# Designing a minibinder for an FKBP-type isomerase domain protein

Our target is an FKBP-type peptidyl-prolyl cis-trans isomerase N-terminal domain-containing protein from Gammaproteobacteria.

Target sequence: MSELNLSTDEARVSYGVGRQLGDQLRANPVPGMSLDAVLAGLSDAFAGVDSRVPAEQLSASFQVIRQRMQAEAQAKAEAAAAEGEAYLVENAKREGVTVLPSGL

Starting binder: SSFFEEAKEEFNNKDLKQQKKDLKEIQKKYREDKKKGVKGADKLYTALILLLRLQVSIDFREFVKEKYGDDVVVSDDEIEELFKLLN

Here is the predicted structure of the unmutated complex.
Amino acid sequence: MSELNLSTDEARVSYGVGRQLGDQLRANPVPGMSLDAVLAGLSDAFAGVDSRVPAEQLSASFQVIRQRMQAEAQAKAEAAAAEGEAYLVENAKREGVTVLPSGL
Amino acid sequence: SSFFEEAKEEFNNKDLKQQKKDLKEIQKKYREDKKKGVKGADKLYTALILLLRLQVSIDFREFVKEKYGDDVVVSDDEIEELFKLLN
């Protein structure tokens, strides 16, 4: 049973800080984000506990995730462009078939 | 001058080259996406910049810890000055 007391100004500000982080993460979606991992990192850093992840490995993981997000966005954009191009080609074929009424 | 100016210069010279390249690529892609009207371009850009800034902040704090000791504190204002080096 959790007894969270928000009746003091300090507790409310603390809760507000948590709300702002949550809003930021939701507004900037990162695929596969683990709330449990975020909370563990927050708790450890606040308490001054040594990192569970070596700094070099952590830095590399940030780079991997950014690269993955860029690659996925690029693949999605390419698929959308290919779909739109196919639609335009099909329309051009339809519009290029002209049946002139005059036999002029 | 403070330790921060020395640390900033050393970190910039040794540890920021890849991140600067990454930022230029992110910015280039963003400009292209906006020009094409790609839906979601703003959200992608903001998320990539957030992750890049977090990486740089974490890397710099570790660099300072390793070189100057655990008791040295980097302020938020000093981190913002560091981010200016990325551009």

Nothing you will see comes from a measurement: every structure and every effect on binding is a prediction.

## 1. Ala47→Gln and Leu54→Met

We begin with two replacements in the binder's second helix. Ala47 rests against the target's Asn28, and Leu54 against its Phe62.

The modelled interface improves, and this becomes the current lead. Gln47 reaches target Met69, while Met54 stays on Phe62; binder Leu50 loses touch with target Gln24. Longer reach at 47 or a more pliable chain at 54 could be responsible.

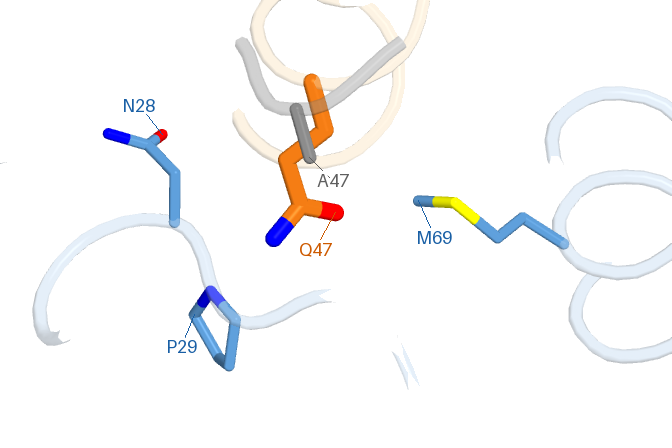
Ala47→Gln near target Asn28, Pro29 and Met69, with the old side chain gray, the new one orange and target residues blue. Each close-up shows one of several predicted models, with close polar atoms joined by dashes; the description keeps to bonds found in a majority of the models.

## 2. Gln47→Ile, Leu48→Pro, Glu62→Phe and Lys65→Ala

Now look along that same helix. Gln47 touches the target's Met69, Leu48 its Arg66, Met69 and Gln70, and Glu62 its Ala55. Lys65 forms a salt bridge with target Asp50.

Predicted affinity decreases sharply, and no reliable complex emerges. Proline is a natural suspect because it disrupts helical backbone hydrogen bonding, but any of the four could contribute.

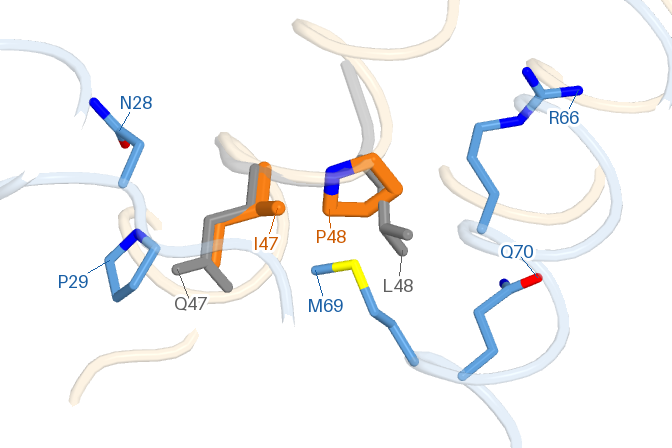
Gln47→Ile and Leu48→Pro, overlaid on the earlier design's pose, near target Asn28, Arg66, Met69 and Gln70.

## 3. Leu50→Phe and Gln55→Tyr

In the current lead, Leu50 lies against target Asn28. Gln55 hydrogen-bonds to the target's Ser59 and Arg66 and leans on its Phe62.

This variant is far less likely to bind, by the model, which cannot place it with confidence. Perhaps a rigid ring at 55 cannot reproduce glutamine's hydrogen bonds, though the two replacements are not separated here.

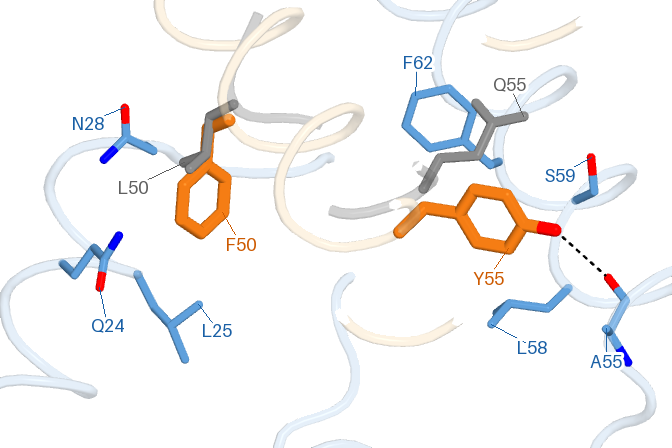
Gln55→Tyr and Leu50→Phe near target Asn28, Ser59 and Phe62.

## 4. Leu48→Gln

This step changes only Leu48, which sits against the target helix at Arg66, Met69 and Gln70.

The replacement is predicted to be harmful. Gln48 keeps contact with Arg66 and hydrogen-bonds to its backbone, but lets go of Met69 and Gln70. In this setting, the new bond apparently does not repay the lost packing.

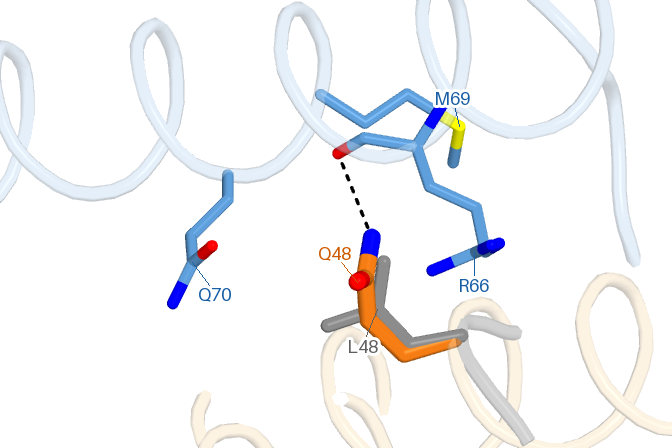
Leu48→Gln beside target Arg66, Met69 and Gln70.

## 5. Gln47→Leu and Met54→Ile

Here two branched, nonpolar side chains replace Gln47, which touches target Met69, and Met54, which touches target Phe62.

The modelled interface deteriorates. Yet Leu47 meets the target's Asn28, Val30 and Met69, and Ile54 keeps Phe62. Elsewhere, binder Ile58 gains target Ala55 and binder Leu50 loses target Asn28. These contacts offer no clear explanation; touching more residues need not mean fitting better.

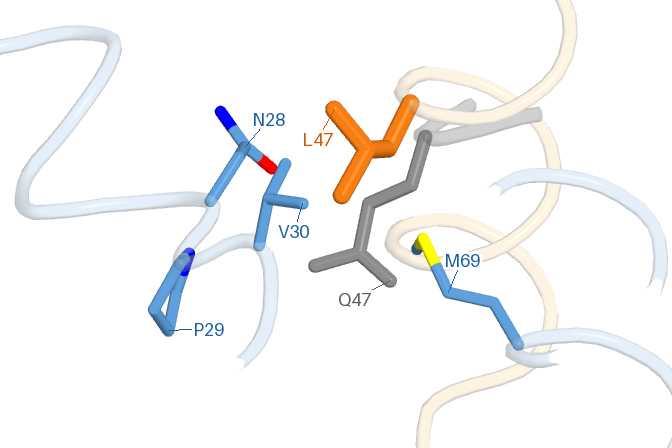
Gln47→Leu near target Asn28, Val30 and Met69.

## 6. Lys29→Ala and Leu48→Ala

Lys29, on the binder's first helix, hydrogen-bonds to target Gln74. Leu48 covers the target's Arg66, Met69 and Gln70.

The variant is predicted to bind much more weakly, with no dependable docked structure. Alanine is probably too short to maintain either interaction, but we cannot say which loss matters more.

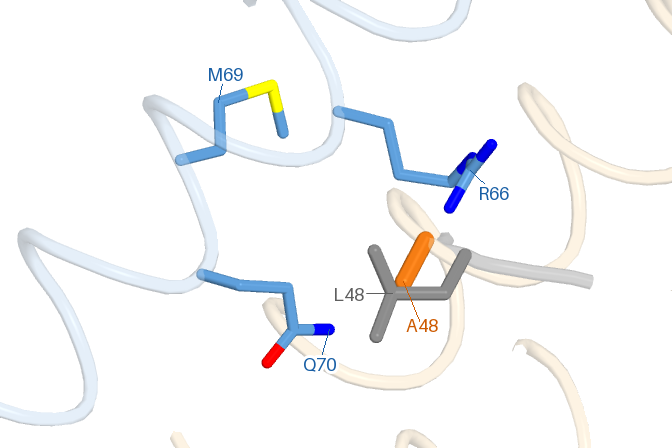
Leu48→Ala beside target Arg66, Met69 and Gln70.

## 7. Leu48→Gln and Asp70→Ser

Again we replace Leu48, the partner of target Arg66, Met69 and Gln70. We also replace Asp70, a binder loop residue whose negative charge lies near that of target Asp50.

Predicted affinity decreases. Gln48 behaves as in step 4, Ser70 finds no lasting partner, and binder Glu62 leaves target Ala55. Any relief from charge repulsion seems insufficient to offset the reduced packing.

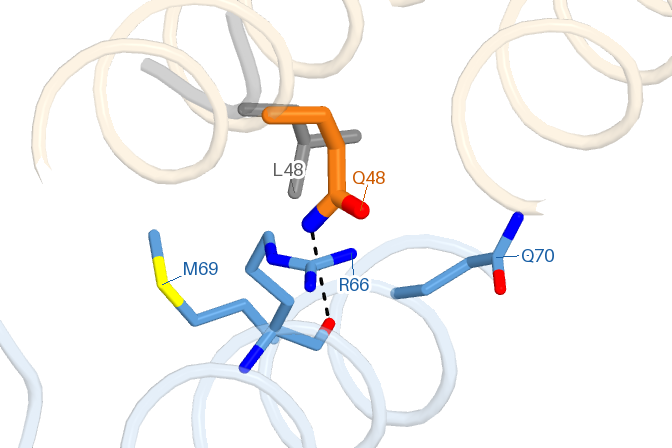
Leu48→Gln with target Arg66, Met69 and Gln70.

## 8. Leu48→Glu

What about an acid in place of Leu48, next to the target's Arg66, Met69 and Gln70?

The modelled interface deteriorates badly, and the binder's placement becomes uncertain. Glutamate fares worse than the similarly sized glutamine, which points to charge. Even near an arginine, shielding a carboxylate from water may cost too much.

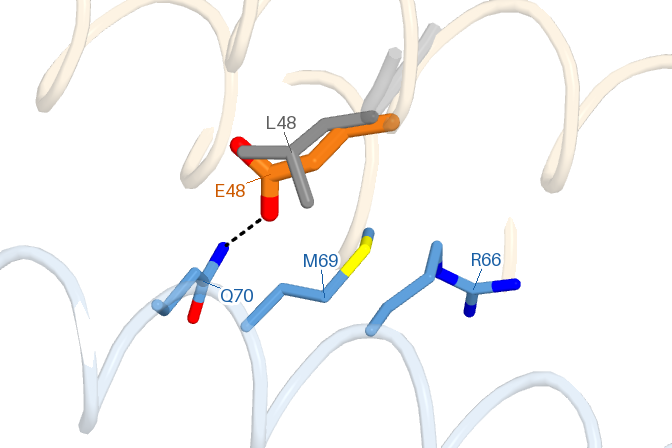
Leu48→Glu near target Arg66, Met69 and Gln70.

## 9. Lys43→Tyr

Lys43, on the binder's second helix, only grazes target Ala27.

With tyrosine there, the design is less likely to bind, by the model, and has no trustworthy pose. So faint an original contact does not explain the result.

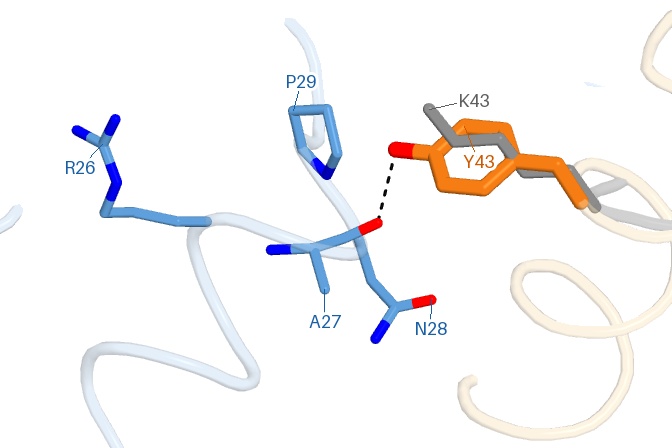
Lys43→Tyr near target Arg26, Ala27, Asn28 and Pro29.

## 10. Asp33→Phe

We move to the binder's first helix, where Asp33 has no consistent contact with the target.

This replacement is predicted to be helpful, and it joins the current lead. Phe33 settles against target Ala73 and Gln74, and binder Lys43 gains a hydrogen bond to the backbone of target Ala27. Alanine leaves room on the target helix, and a nonpolar side chain probably suits that surface better than an acid does.

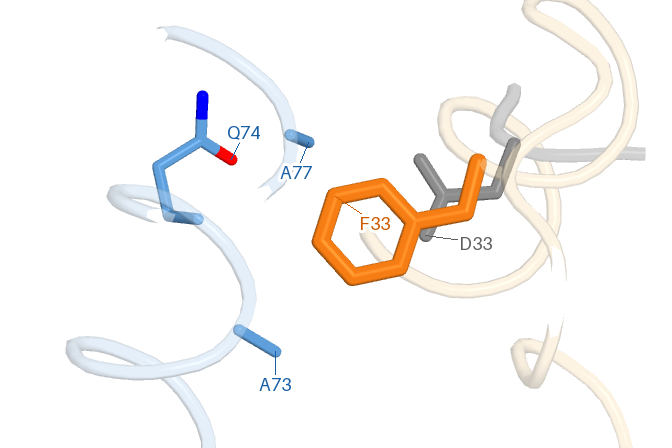
Asp33→Phe beside target Ala73, Gln74 and Ala77.

## 11. Leu48→Gln, Leu50→Phe, Gln55→Glu and Asp59→Met

Leu48 contacts the target's Arg66, Met69 and Gln70, and Leu50 its Asn28. Gln55 hydrogen-bonds to target Ser59 and Arg66 while touching Phe62, and Asp59 also hydrogen-bonds to Ser59.

Predicted affinity increases, so all four enter the current lead. Glu55 forms a salt bridge with target Arg66, hydrogen-bonds to Ser59 and Gln63, and keeps Phe62. Met59 rests on target Ser59, Phe50 stays on Asn28, and binder Asp22 now presses against Arg66. Gln48 bonds to target Gln70 as well as the Arg66 backbone.

The network around Glu55 is a plausible source of the gain, though nothing isolates it. Notice that Gln48 was unfavorable alone: it may be better satisfied here, or simply carried by its companions.

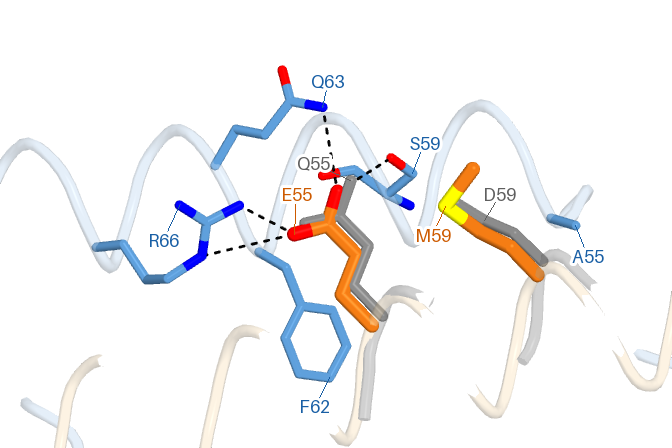
Gln55→Glu and Asp59→Met near target Ser59, Phe62, Gln63 and Arg66.

## 12. Lys29→Tyr and Phe33→Leu

Back on the first helix, Lys29 hydrogen-bonds to target Gln74, and Phe33 lies over target Ala73 and Gln74.

The pair is predicted to bind more weakly. Tyr29 contacts target Gln70 and Gln74, with hydrogen bonds to both, while Leu33 just brushes Ala77. Despite its extra bonds, tyrosine may fit poorly or displace its neighbor; the contacts alone do not settle this.

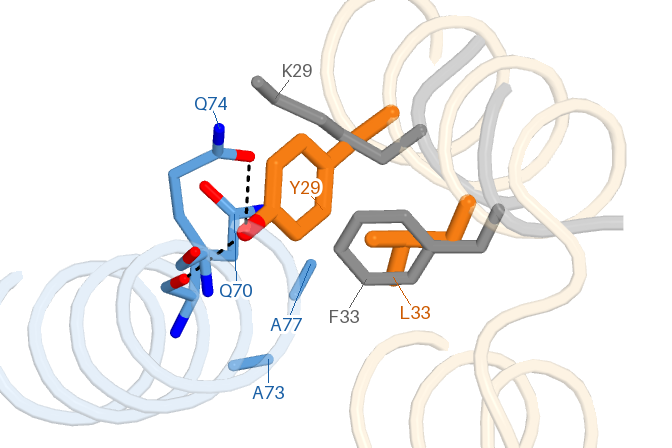
Lys29→Tyr and Phe33→Leu near target Gln70, Ala73, Gln74 and Ala77.

## 13. Ile26→Leu, Leu44→Gln, Glu55→Leu and Lys65→Val

Ile26 lightly touches the target's Arg66 and Gln70, and Leu44 its Met69 and Ala73. Glu55 bonds to target Ser59, Gln63 and Arg66, and Lys65 pairs with target Asp50.

Predicted affinity falls steeply, leaving no convincing pose. Leucine and valine cannot form the salt bridges of positions 55 and 65, a likely reason, although the other replacements may share the blame.

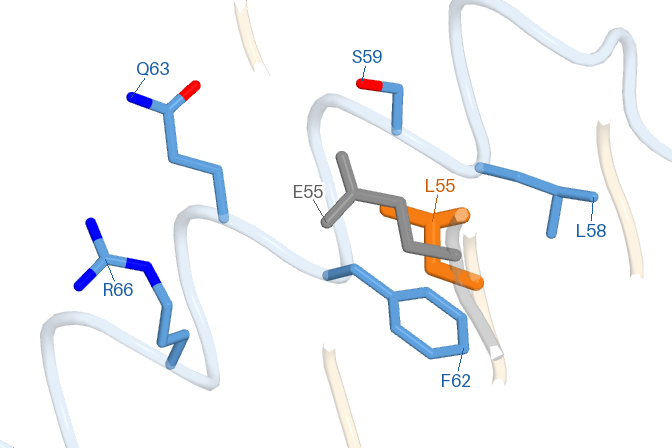
Glu55→Leu near target Ser59, Phe62, Gln63 and Arg66.

## 14. Val38→Lys and Leu51→Lys

Val38, in the loop between the binder's first two helices, touches target Ala77. Leu51 nestles among the target's Val30, Phe62, Arg66 and Met69.

By the model, this design is much less likely to bind, and its position is unresolved. Lys51 would put a positive charge in a largely nonpolar pocket beside an arginine. That seems the likelier problem, but Lys38 is not tested separately.

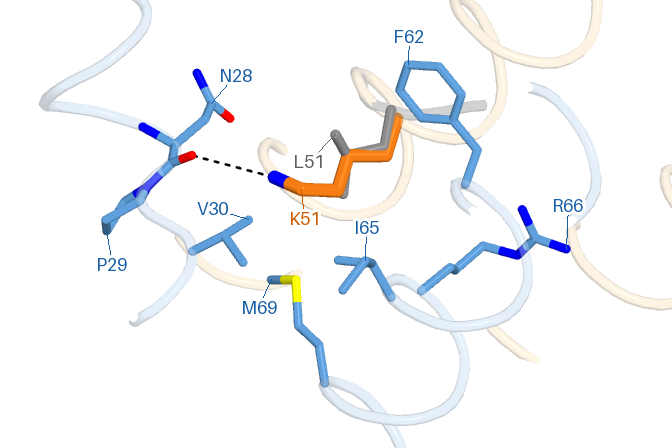
Leu51→Lys among target Val30, Phe62, Ile65, Arg66 and Met69.

## 15. Gln19→Ser and Leu52→Glu

Gln19 skims the target's Ser59 and Gln63, while Leu52 lies against its Arg66.

Together, these replacements are predicted to be harmful. Ser19 makes no stable contact, and Glu52 forms a salt bridge with target Arg66. With binder Asp22 and Glu55 already nearby, another acid may be worth less than leucine's packing, though shortening residue 19 could also matter.

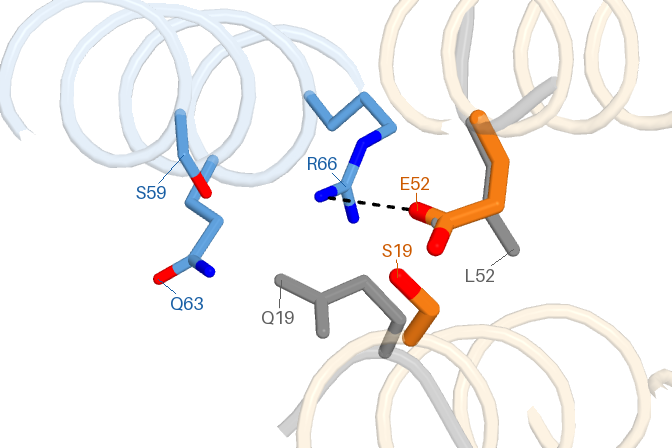
Leu52→Glu and Gln19→Ser near target Ser59, Gln63 and Arg66.

## 16. Phe33→Leu

This time Phe33, the partner of target Ala73 and Gln74, changes by itself.

Predicted affinity is essentially unchanged, and the current lead keeps phenylalanine. Leu33 makes only light contact with the target's Ala73, Gln74 and Ala77, so an aromatic ring seems unnecessary. This suggests that the loss in step 12 involves Tyr29, alone or in combination with Leu33.

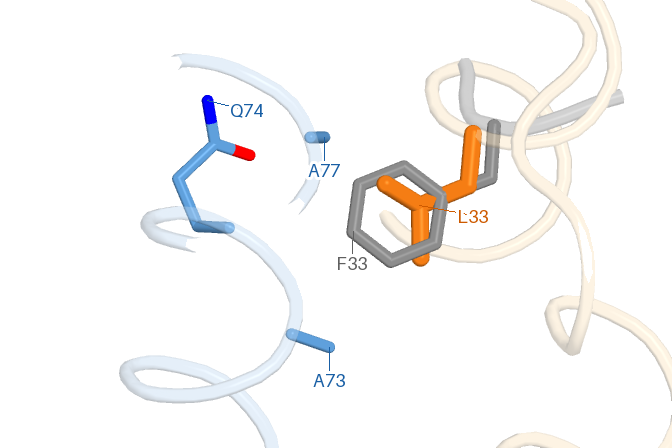
Phe33→Leu beside target Ala73, Gln74 and Ala77.

## 17. Val38→Tyr and Glu62→Ala

The loop residue Val38 touches target Ala77, and Glu62, on the second helix, contacts target Ala55.

The variant is predicted to bind more tightly and becomes the current lead. Tyr38 spreads across the target's Ala73, Lys76 and Ala77, while Ala62 barely reaches Ala55. Binder Phe33 extends to target Ala77, and binder Ile58 meets target Leu58. Broader coverage of the alanine-rich surface is a plausible reason, though removing Glu62 may also help.

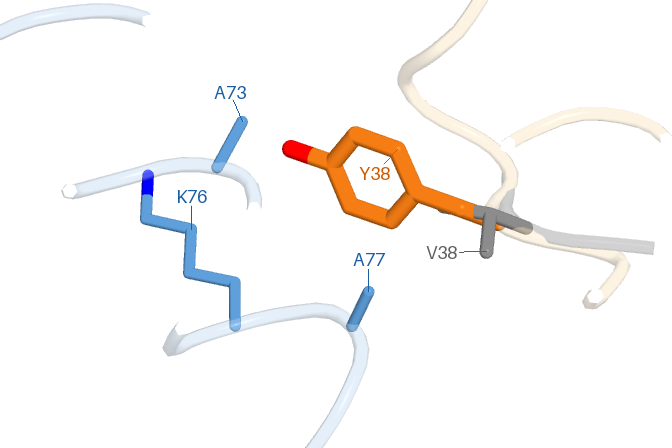
Val38→Tyr beside target Ala73, Lys76 and Ala77.

## What this target wants from a binder

The design from step 17 is the best overall. It combines the replacements from steps 1, 10, 11 and 17, has a confidently modelled interface, and is predicted to bind far more tightly than the starting binder.

Final binder: SSFFEEAKEEFNNKDLKQQKKDLKEIQKKYREFKKKGYKGADKLYTQQIFLLRMEVSIMFRAFVKEKYGDDVVVSDDEIEELFKLLN

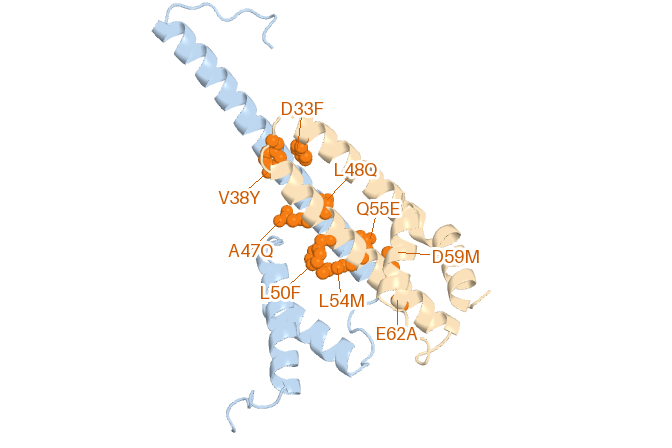
The final complex, with the target pale blue, the binder pale orange and side chains that differ from the start as orange spheres.

The predictions favor a nonpolar center, with binder Leu51, Met54 and Ile58 gathered around target Phe62. Farther along the target helix, they favor covering Ala73 and Ala77, with phenylalanine or leucine at binder position 33 and, on the evidence of a paired change, tyrosine at 38.

Around target Arg66, the favored arrangement mixes charge with packing: binder Asp22 and Glu55 supply salt bridges, and Leu52 lies alongside. Binder Lys65 pairs with target Asp50, Gln47 and Phe50 cover target Asn28, and Met59 covers target Ser59. Position 48 suits a neutral side chain long enough to reach target Gln70: leucine, or glutamine in the company it has in step 11.

The single replacements argue against glutamate at binder position 48 and tyrosine at 43. Less directly, the combined ones argue against proline or alanine at 48, lysine at 51, another acid at 52, tyrosine or leucine at 55, and replacing the lysines at 29 and 65. Throughout, the predictions favor a new hydrogen bond or salt bridge most when the packing around it survives.